Nanobody variants against a Bacillota anti-sigma factor antagonist

The starting design is a 119-residue nanobody (VHH) that the predictions cannot place reliably on its target, an anti-sigma factor antagonist from Bacillota. All structures and binding effects described here come from computation and would still have to be confirmed in the laboratory.

Target sequence: MSLEVSKKYQEEQNVWIIKPVGEVDIYTSEEFKTLLVQSIEEKKSDLIVDGENLDYIDSTGLGVLISALKKAKEYEKSISIINIKPSIKKLFELTSLNKVFTIKE

Starting nanobody sequence: EVQLVESGGGLVQAGGSLRLSCAASGFTSSFYPMYWYRQAPGKQRVVVASINPMGKTKYSNSVKGRFTISRDNAKNTVYLQMNSLKPEDTAVYYCARDVIEAREVIIHWGQGTQVTVSS

Residues are numbered sequentially along each chain, without an antibody numbering scheme, and CDR1, CDR2 and CDR3 are the binder's three variable loops. Each step makes its replacements in the running best, initially the starting design, and is compared with it.

Step 1 makes the CDR3 replacement D98G, and computed binding goes down. Glycine removes an acidic side chain and allows the backbone more freedom, but neither version has a dependable placement on the target, so contacts cannot explain the difference. The starting design remains the running best.

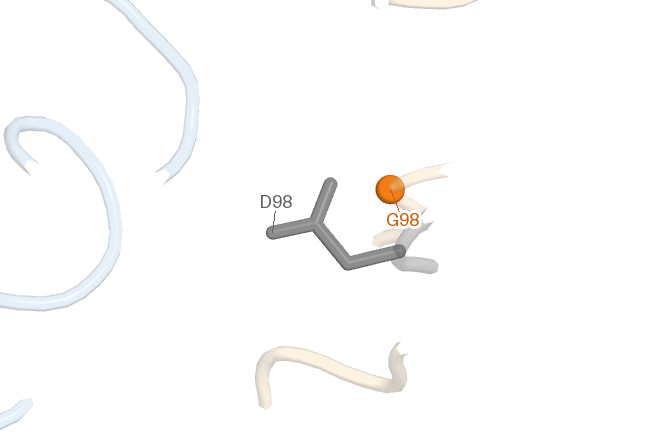
D98G is shown with the old binder laid onto the new pose, the old side chain gray and the new one orange; target residues, blue in the close-ups, are too distant to be drawn here. Only one of the repeated predictions is pictured each time, with dashes for its possible hydrogen bonds; the text goes by what most predictions agree on, which may be fewer bonds.

Step 2 pairs P53M with Y59F, both in CDR2, and computed binding goes up. The binder now takes a defined position, with its Met53 resting against target Tyr56 and Asp58 and its Phe59 just grazing target Tyr27. Methionine has more reach than proline and constrains the backbone less, which may help the loop settle, although this step cannot divide the credit between the replacements. Both are carried forward.

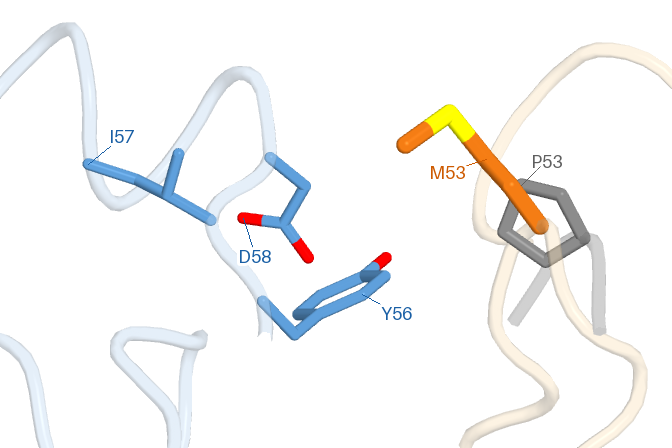
The P53M replacement is shown beside target Tyr56, Ile57 and Asp58.

With I100N in step 3, computed binding falls sharply. In the running best, Ile100 of CDR3 lies against target Ser59, Leu62, Ile66 and Thr95, a largely nonpolar patch formed by helices. Asparagine is similar in size but polar, and with it the binder loses its reliable placement. The likely reason is that an amide gives up its hydrogen bonds to water here and gets little in return. Ile100 stays.

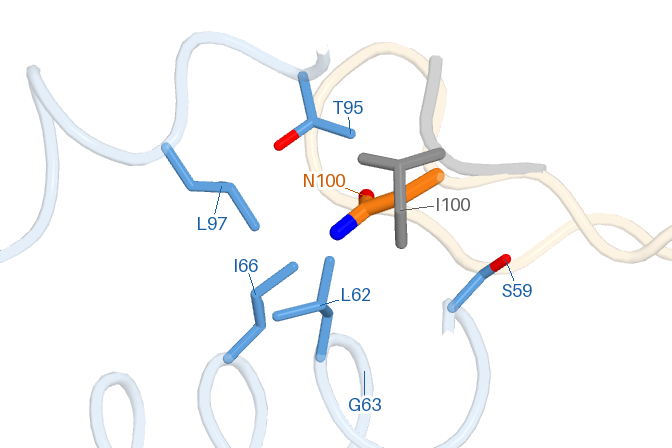
I100N is shown among target Ser59, Leu62, Gly63, Ile66, Thr95 and Leu97.

Step 4 combines M53S with F59Y and lowers computed binding. Where the binder's Met53 reaches target Tyr56 and Asp58, the short serine only skims Tyr56. Binder position 59 stays at the fringe of target Tyr27 with either ring, so lost packing at 53 is the more visible explanation, though an unproven one. This variant differs from the start only by serine in place of Pro53 and still has a defined pose, which suggests that the proline is an obstacle. Neither replacement is kept.

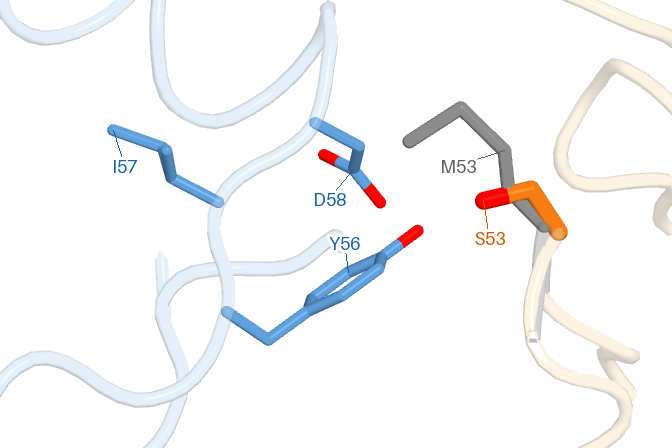
M53S appears with target Tyr56, Ile57 and Asp58.

K56R, in step 5, leaves computed binding about level. Lys56 in CDR2 forms a salt bridge with target Glu23, and arginine preserves that pairing of opposite charges while adding some packing against the glutamate. Elsewhere, binder Arg103 loses its packing with target Leu97. Either positive side chain appears to serve at position 56, and the running best keeps lysine.

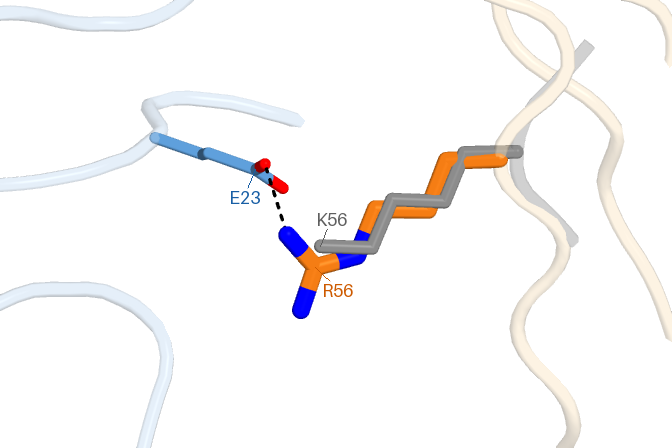
K56R is shown next to target Glu23.

Step 6 introduces V105L in CDR3, and computed binding rises. Valine makes only glancing contact with target Ser59 and Gly63, whereas leucine sits against Ser59 and Thr60 on the same helix. Leucine extends one carbon farther from the backbone, so it probably closes a small gap without bringing a polar group into the interface. Leu105 joins the running best.

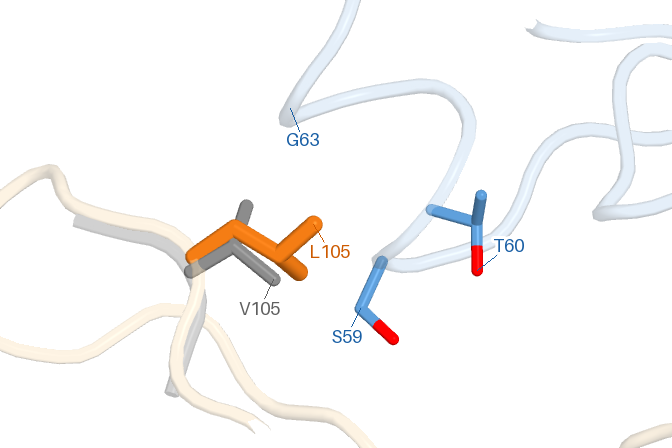
V105L is shown with target Ser59, Thr60 and Gly63.

In step 7, I100V sends computed binding down. Valine meets the same target residues as isoleucine, namely Ser59, Leu62, Ile66 and Thr95, and binder Lys58 even gains a hydrogen bond to target Ser2. Having the same neighbours does not guarantee the same fit, however. With one carbon fewer, valine presumably fills the patch less completely, and isoleucine is retained.

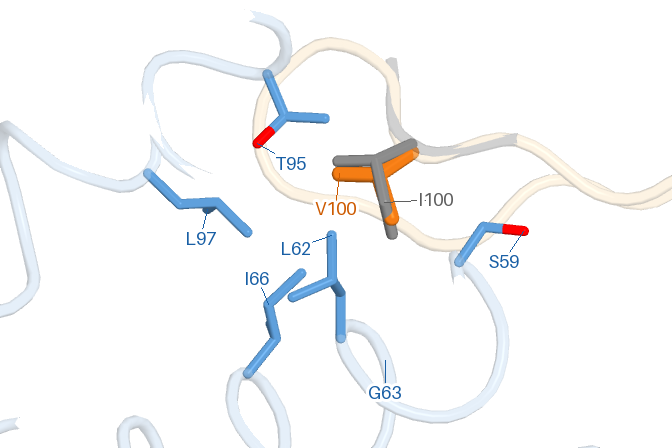
I100V is drawn with target Ser59, Leu62, Gly63, Ile66, Thr95 and Leu97.

Step 8 tries I100H, and computed binding goes down steeply. The isoleucine's contacts around target Leu62 and Ile66 give way to a complex with no dependable arrangement. Histidine's flat, polar ring seems a poor match in both shape and chemistry for a surface that accommodates a branched hydrocarbon. The running best is unchanged.

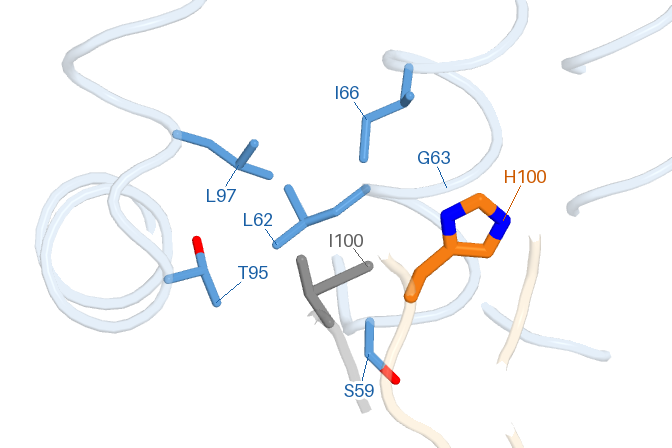
Target Ser59, Leu62, Gly63, Ile66, Thr95 and Leu97 are shown around I100H.

The CDR2 replacement M54Y in step 9 raises computed binding. Both side chains lie against target Tyr56, but a tyrosine offers that aromatic ring a broader and more rigid partner, which may account for the gain. The rest of the interface also adjusts: binder Glu104 forms a salt bridge with target Lys70, while binder Met53 comes away from target Asp58. Part of the benefit could therefore be indirect. Tyr54 is carried forward.

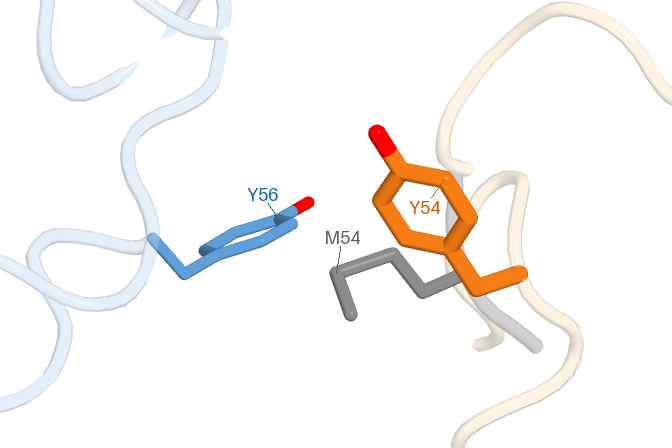
M54Y is shown beside target Tyr56.

Step 10 makes F59Y and E104D together, and computed binding drops. Binder position 59 still only brushes target Tyr27, and Asp104 in CDR3 keeps the salt bridge to target Lys70, so the contacts do not explain the loss. The shorter acid might pair less comfortably, or the added hydroxyl might carry a cost, but the two effects cannot be separated. Phe59 and Glu104 remain.

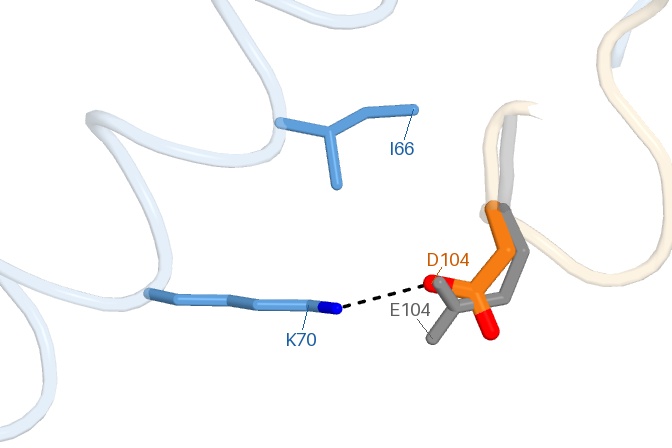
E104D appears with target Ile66 and Lys70.

When step 11 combines K58H and E104Q, computed binding goes down by a wide margin. Lys58 in CDR2 forms salt bridges with target Glu23 and Asp25, and has both packing and a backbone hydrogen bond with target Tyr27. Histidine lies against target Met1 and Tyr27 and hydrogen-bonds to the latter, but the salt bridges disappear, as does the backbone hydrogen bond between binder Ser50 and Tyr27. The binder's neutral Gln104 loses the bridge to target Lys70 and merely grazes Ile66. Removing charge pairs at separate sites is a plausible cause, with each site's share unknown. Both replacements are discarded.

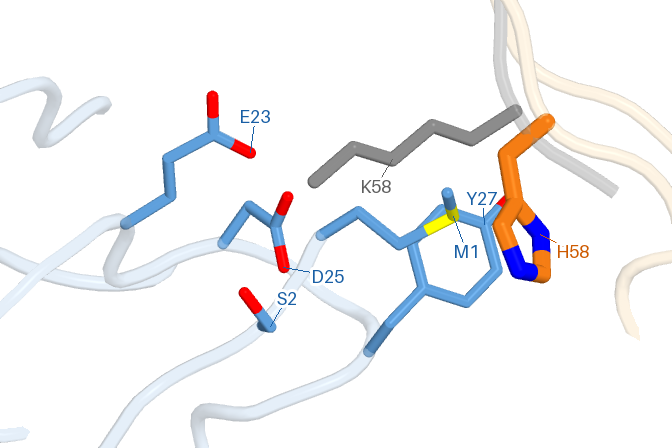
K58H is shown with target Met1, Ser2, Glu23, Asp25 and Tyr27.

Step 12, Y54D with R103A, brings a large fall in computed binding. Binder Asp54 finds no lasting partner where tyrosine met target Tyr56. In CDR3, Arg103 lies along target Leu97 and Val100, a reminder that arginine's long chain can provide packing as well as charge, while alanine scarcely reaches those residues or Ile66. Binder Asn52 and Met53 also lose their packing with target Tyr56, and binder Pro33 with target Asp58, although Leu105 gains contact with target Gly63. Together the replacements appear to loosen a broad area of the interface, and neither is kept.

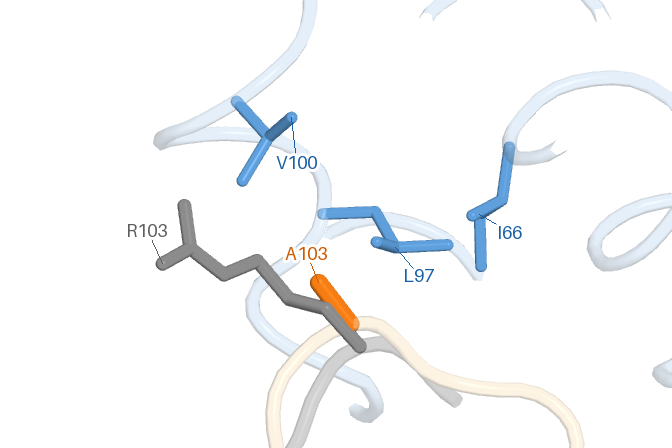
R103A is drawn beside target Ile66, Leu97 and Val100.

After M53Y in step 13, computed binding is essentially unchanged. Binder Met53 rests on target Tyr56, and tyrosine keeps that contact while adding packing with target Asp58 and a hydrogen bond to the backbone of target Ile57. The added contacts bring no clear predicted benefit, perhaps because fitting the ring and stripping water from its hydroxyl cost about as much as they return. Met53 stays in the running best.

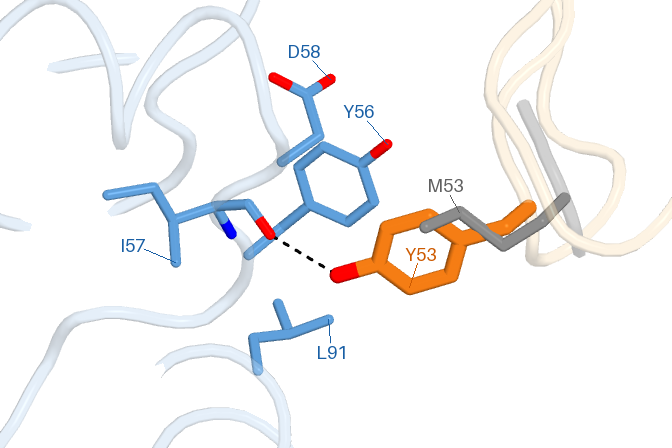
M53Y is shown among target Tyr56, Ile57, Asp58 and Leu91.

Step 14 pairs K56Y with L105N, and computed binding drops heavily. In the running best, binder Lys56 pairs with target Glu23 and binder Leu105 covers target Ser59 and Thr60, whereas the variant cannot be placed with confidence. One replacement removes a positive charge and the other makes a packing side chain polar, so either or both could be responsible. Neither goes forward.

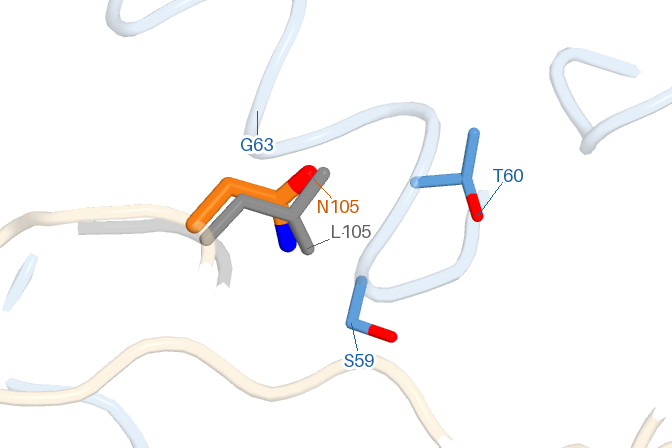
L105N appears with target Ser59, Thr60 and Gly63.

Step 15 makes K56R again, now alongside Tyr54 and Leu105, and computed binding holds roughly steady. The salt bridge to target Glu23 survives, while binder Met53 loses its packing with target Tyr56. As in step 5, the positive charge seems to matter more than which side chain carries it. Lys56 is retained.

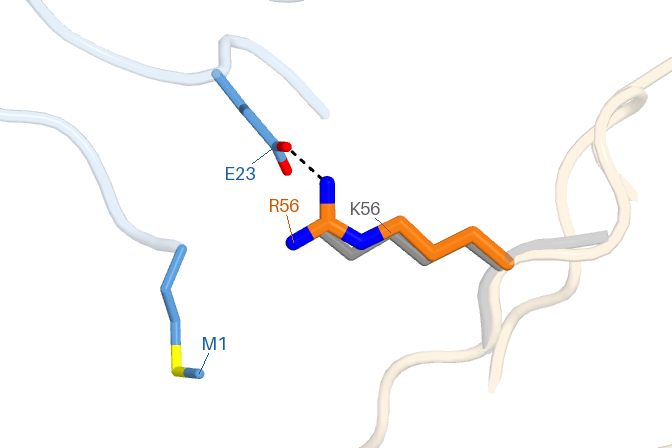
K56R is shown with target Met1 and Glu23.

With D98W in step 16, computed binding goes up. Binder Asp98 hydrogen-bonds to target Ser59 and Thr60 and also has a backbone hydrogen bond with Ser59. Tryptophan trades these for packing against target Ile26 and Thr60. Binder Tyr35 loses its own hydrogen bond to Thr60, and binder Leu105 gains contact with target Gly63. Burying a large ring between the target's loop and helix is probably worth more than polar contacts that must compete with water. The result for glycine in step 1, although in a different background, suggests that simply removing the acid is not enough. Trp98 enters the running best.

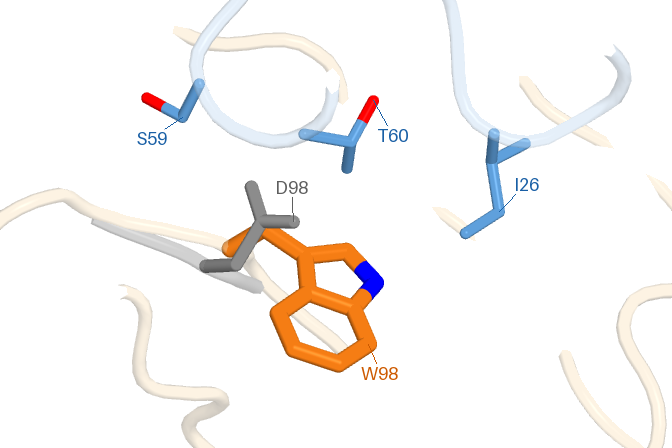
D98W is shown beside target Ile26, Ser59 and Thr60.

Step 17 makes K58Y, and computed binding goes far down. Tyrosine lies against target Met1 and Tyr27 but gives up the lysine's salt bridges to target Glu23 and Asp25 and its backbone hydrogen bond with Tyr27. Elsewhere, binder Met53 regains target Asp58 and binder Arg103 loses target Leu97. Because this replacement comes alone, it supports what step 11 could only suggest: ring packing is a poor substitute for a positive charge facing this acidic loop. Lys58 stays.

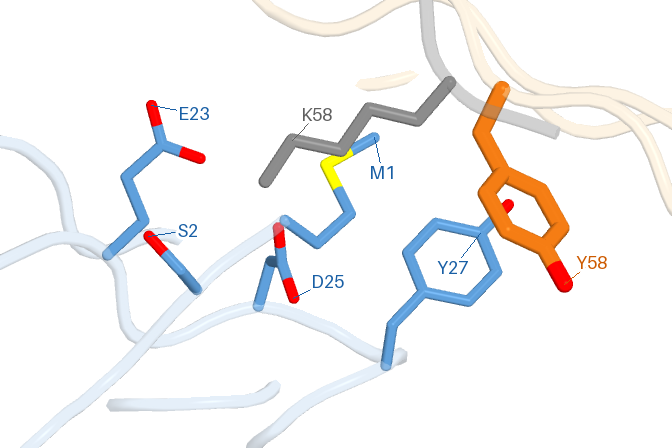
K58Y is drawn with target Met1, Ser2, Glu23, Asp25 and Tyr27.

I100W, in step 18, cuts computed binding severely. Isoleucine's fit against target Ser59, Leu62, Ile66 and Thr95 is lost, and no trustworthy pose takes its place. Tryptophan is largely nonpolar, so bulk is the likelier problem. Taken with asparagine, valine and histidine, it points to a site that is selective about size and shape as well as polarity. Ile100 is kept.

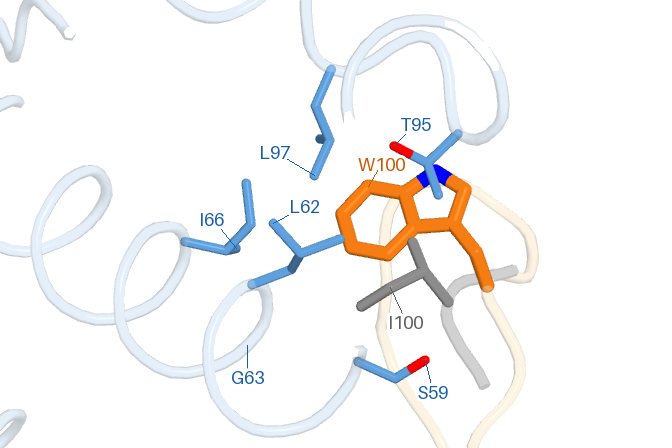
I100W is shown among target Ser59, Leu62, Gly63, Ile66, Thr95 and Leu97.

The best design overall is the running best from step 16, which carries P53M, M54Y, Y59F, D98W and V105L. Its computed binding is far above that of the start, and its interface is predicted with confidence.

Final nanobody sequence: EVQLVESGGGLVQAGGSLRLSCAASGFTSSFYPMYWYRQAPGKQRVVVASINMYGKTKFSNSVKGRFTISRDNAKNTVYLQMNSLKPEDTAVYYCARWVIEARELIIHWGQGTQVTVSS

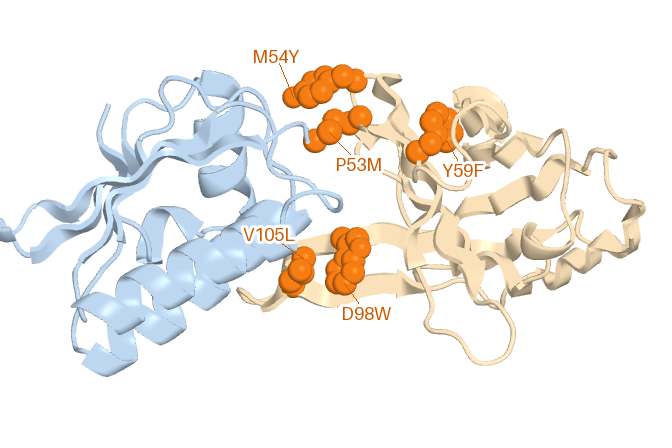
The whole final complex is shown with the target in pale blue, the binder in pale orange and the side chains that differ from the start as orange spheres.

Against this target, the predictions favor a binder whose CDR3 covers the helical surface with well-fitted, largely nonpolar side chains. Binder position 100 does best with isoleucine against target Ser59, Leu62, Ile66 and Thr95. A large aromatic at 98 suits target Ile26 and Thr60, and leucine at 105 has the reach for target Ser59, Thr60 and Gly63. Beside them, the binder's long Arg103 lies on target Leu97 and Val100 and its Glu104 pairs with target Lys70, although the evidence for these two positions comes only from paired replacements.

On the target's loops, the predictions favor positive charge opposite Glu23 and Asp25, supplied by lysine at binder position 58 and either lysine or arginine at 56. Target Tyr56 is best met by tyrosine at binder position 54 and a substantial side chain, methionine or tyrosine, at 53, with Asn52 alongside. Binder Pro33, Tyr35 and Ser50 contact target Asp58, Ile26 and Tyr27 respectively, but their preferences are untested. The changes to avoid, by these predictions, are a polar, smaller or much bulkier residue at binder position 100, an uncharged ring at 58 and glycine at 98. With less certainty, the same goes for proline or serine at 53, aspartate at 54, alanine at 103, asparagine at 105 and loss of the charge at 56 or 104.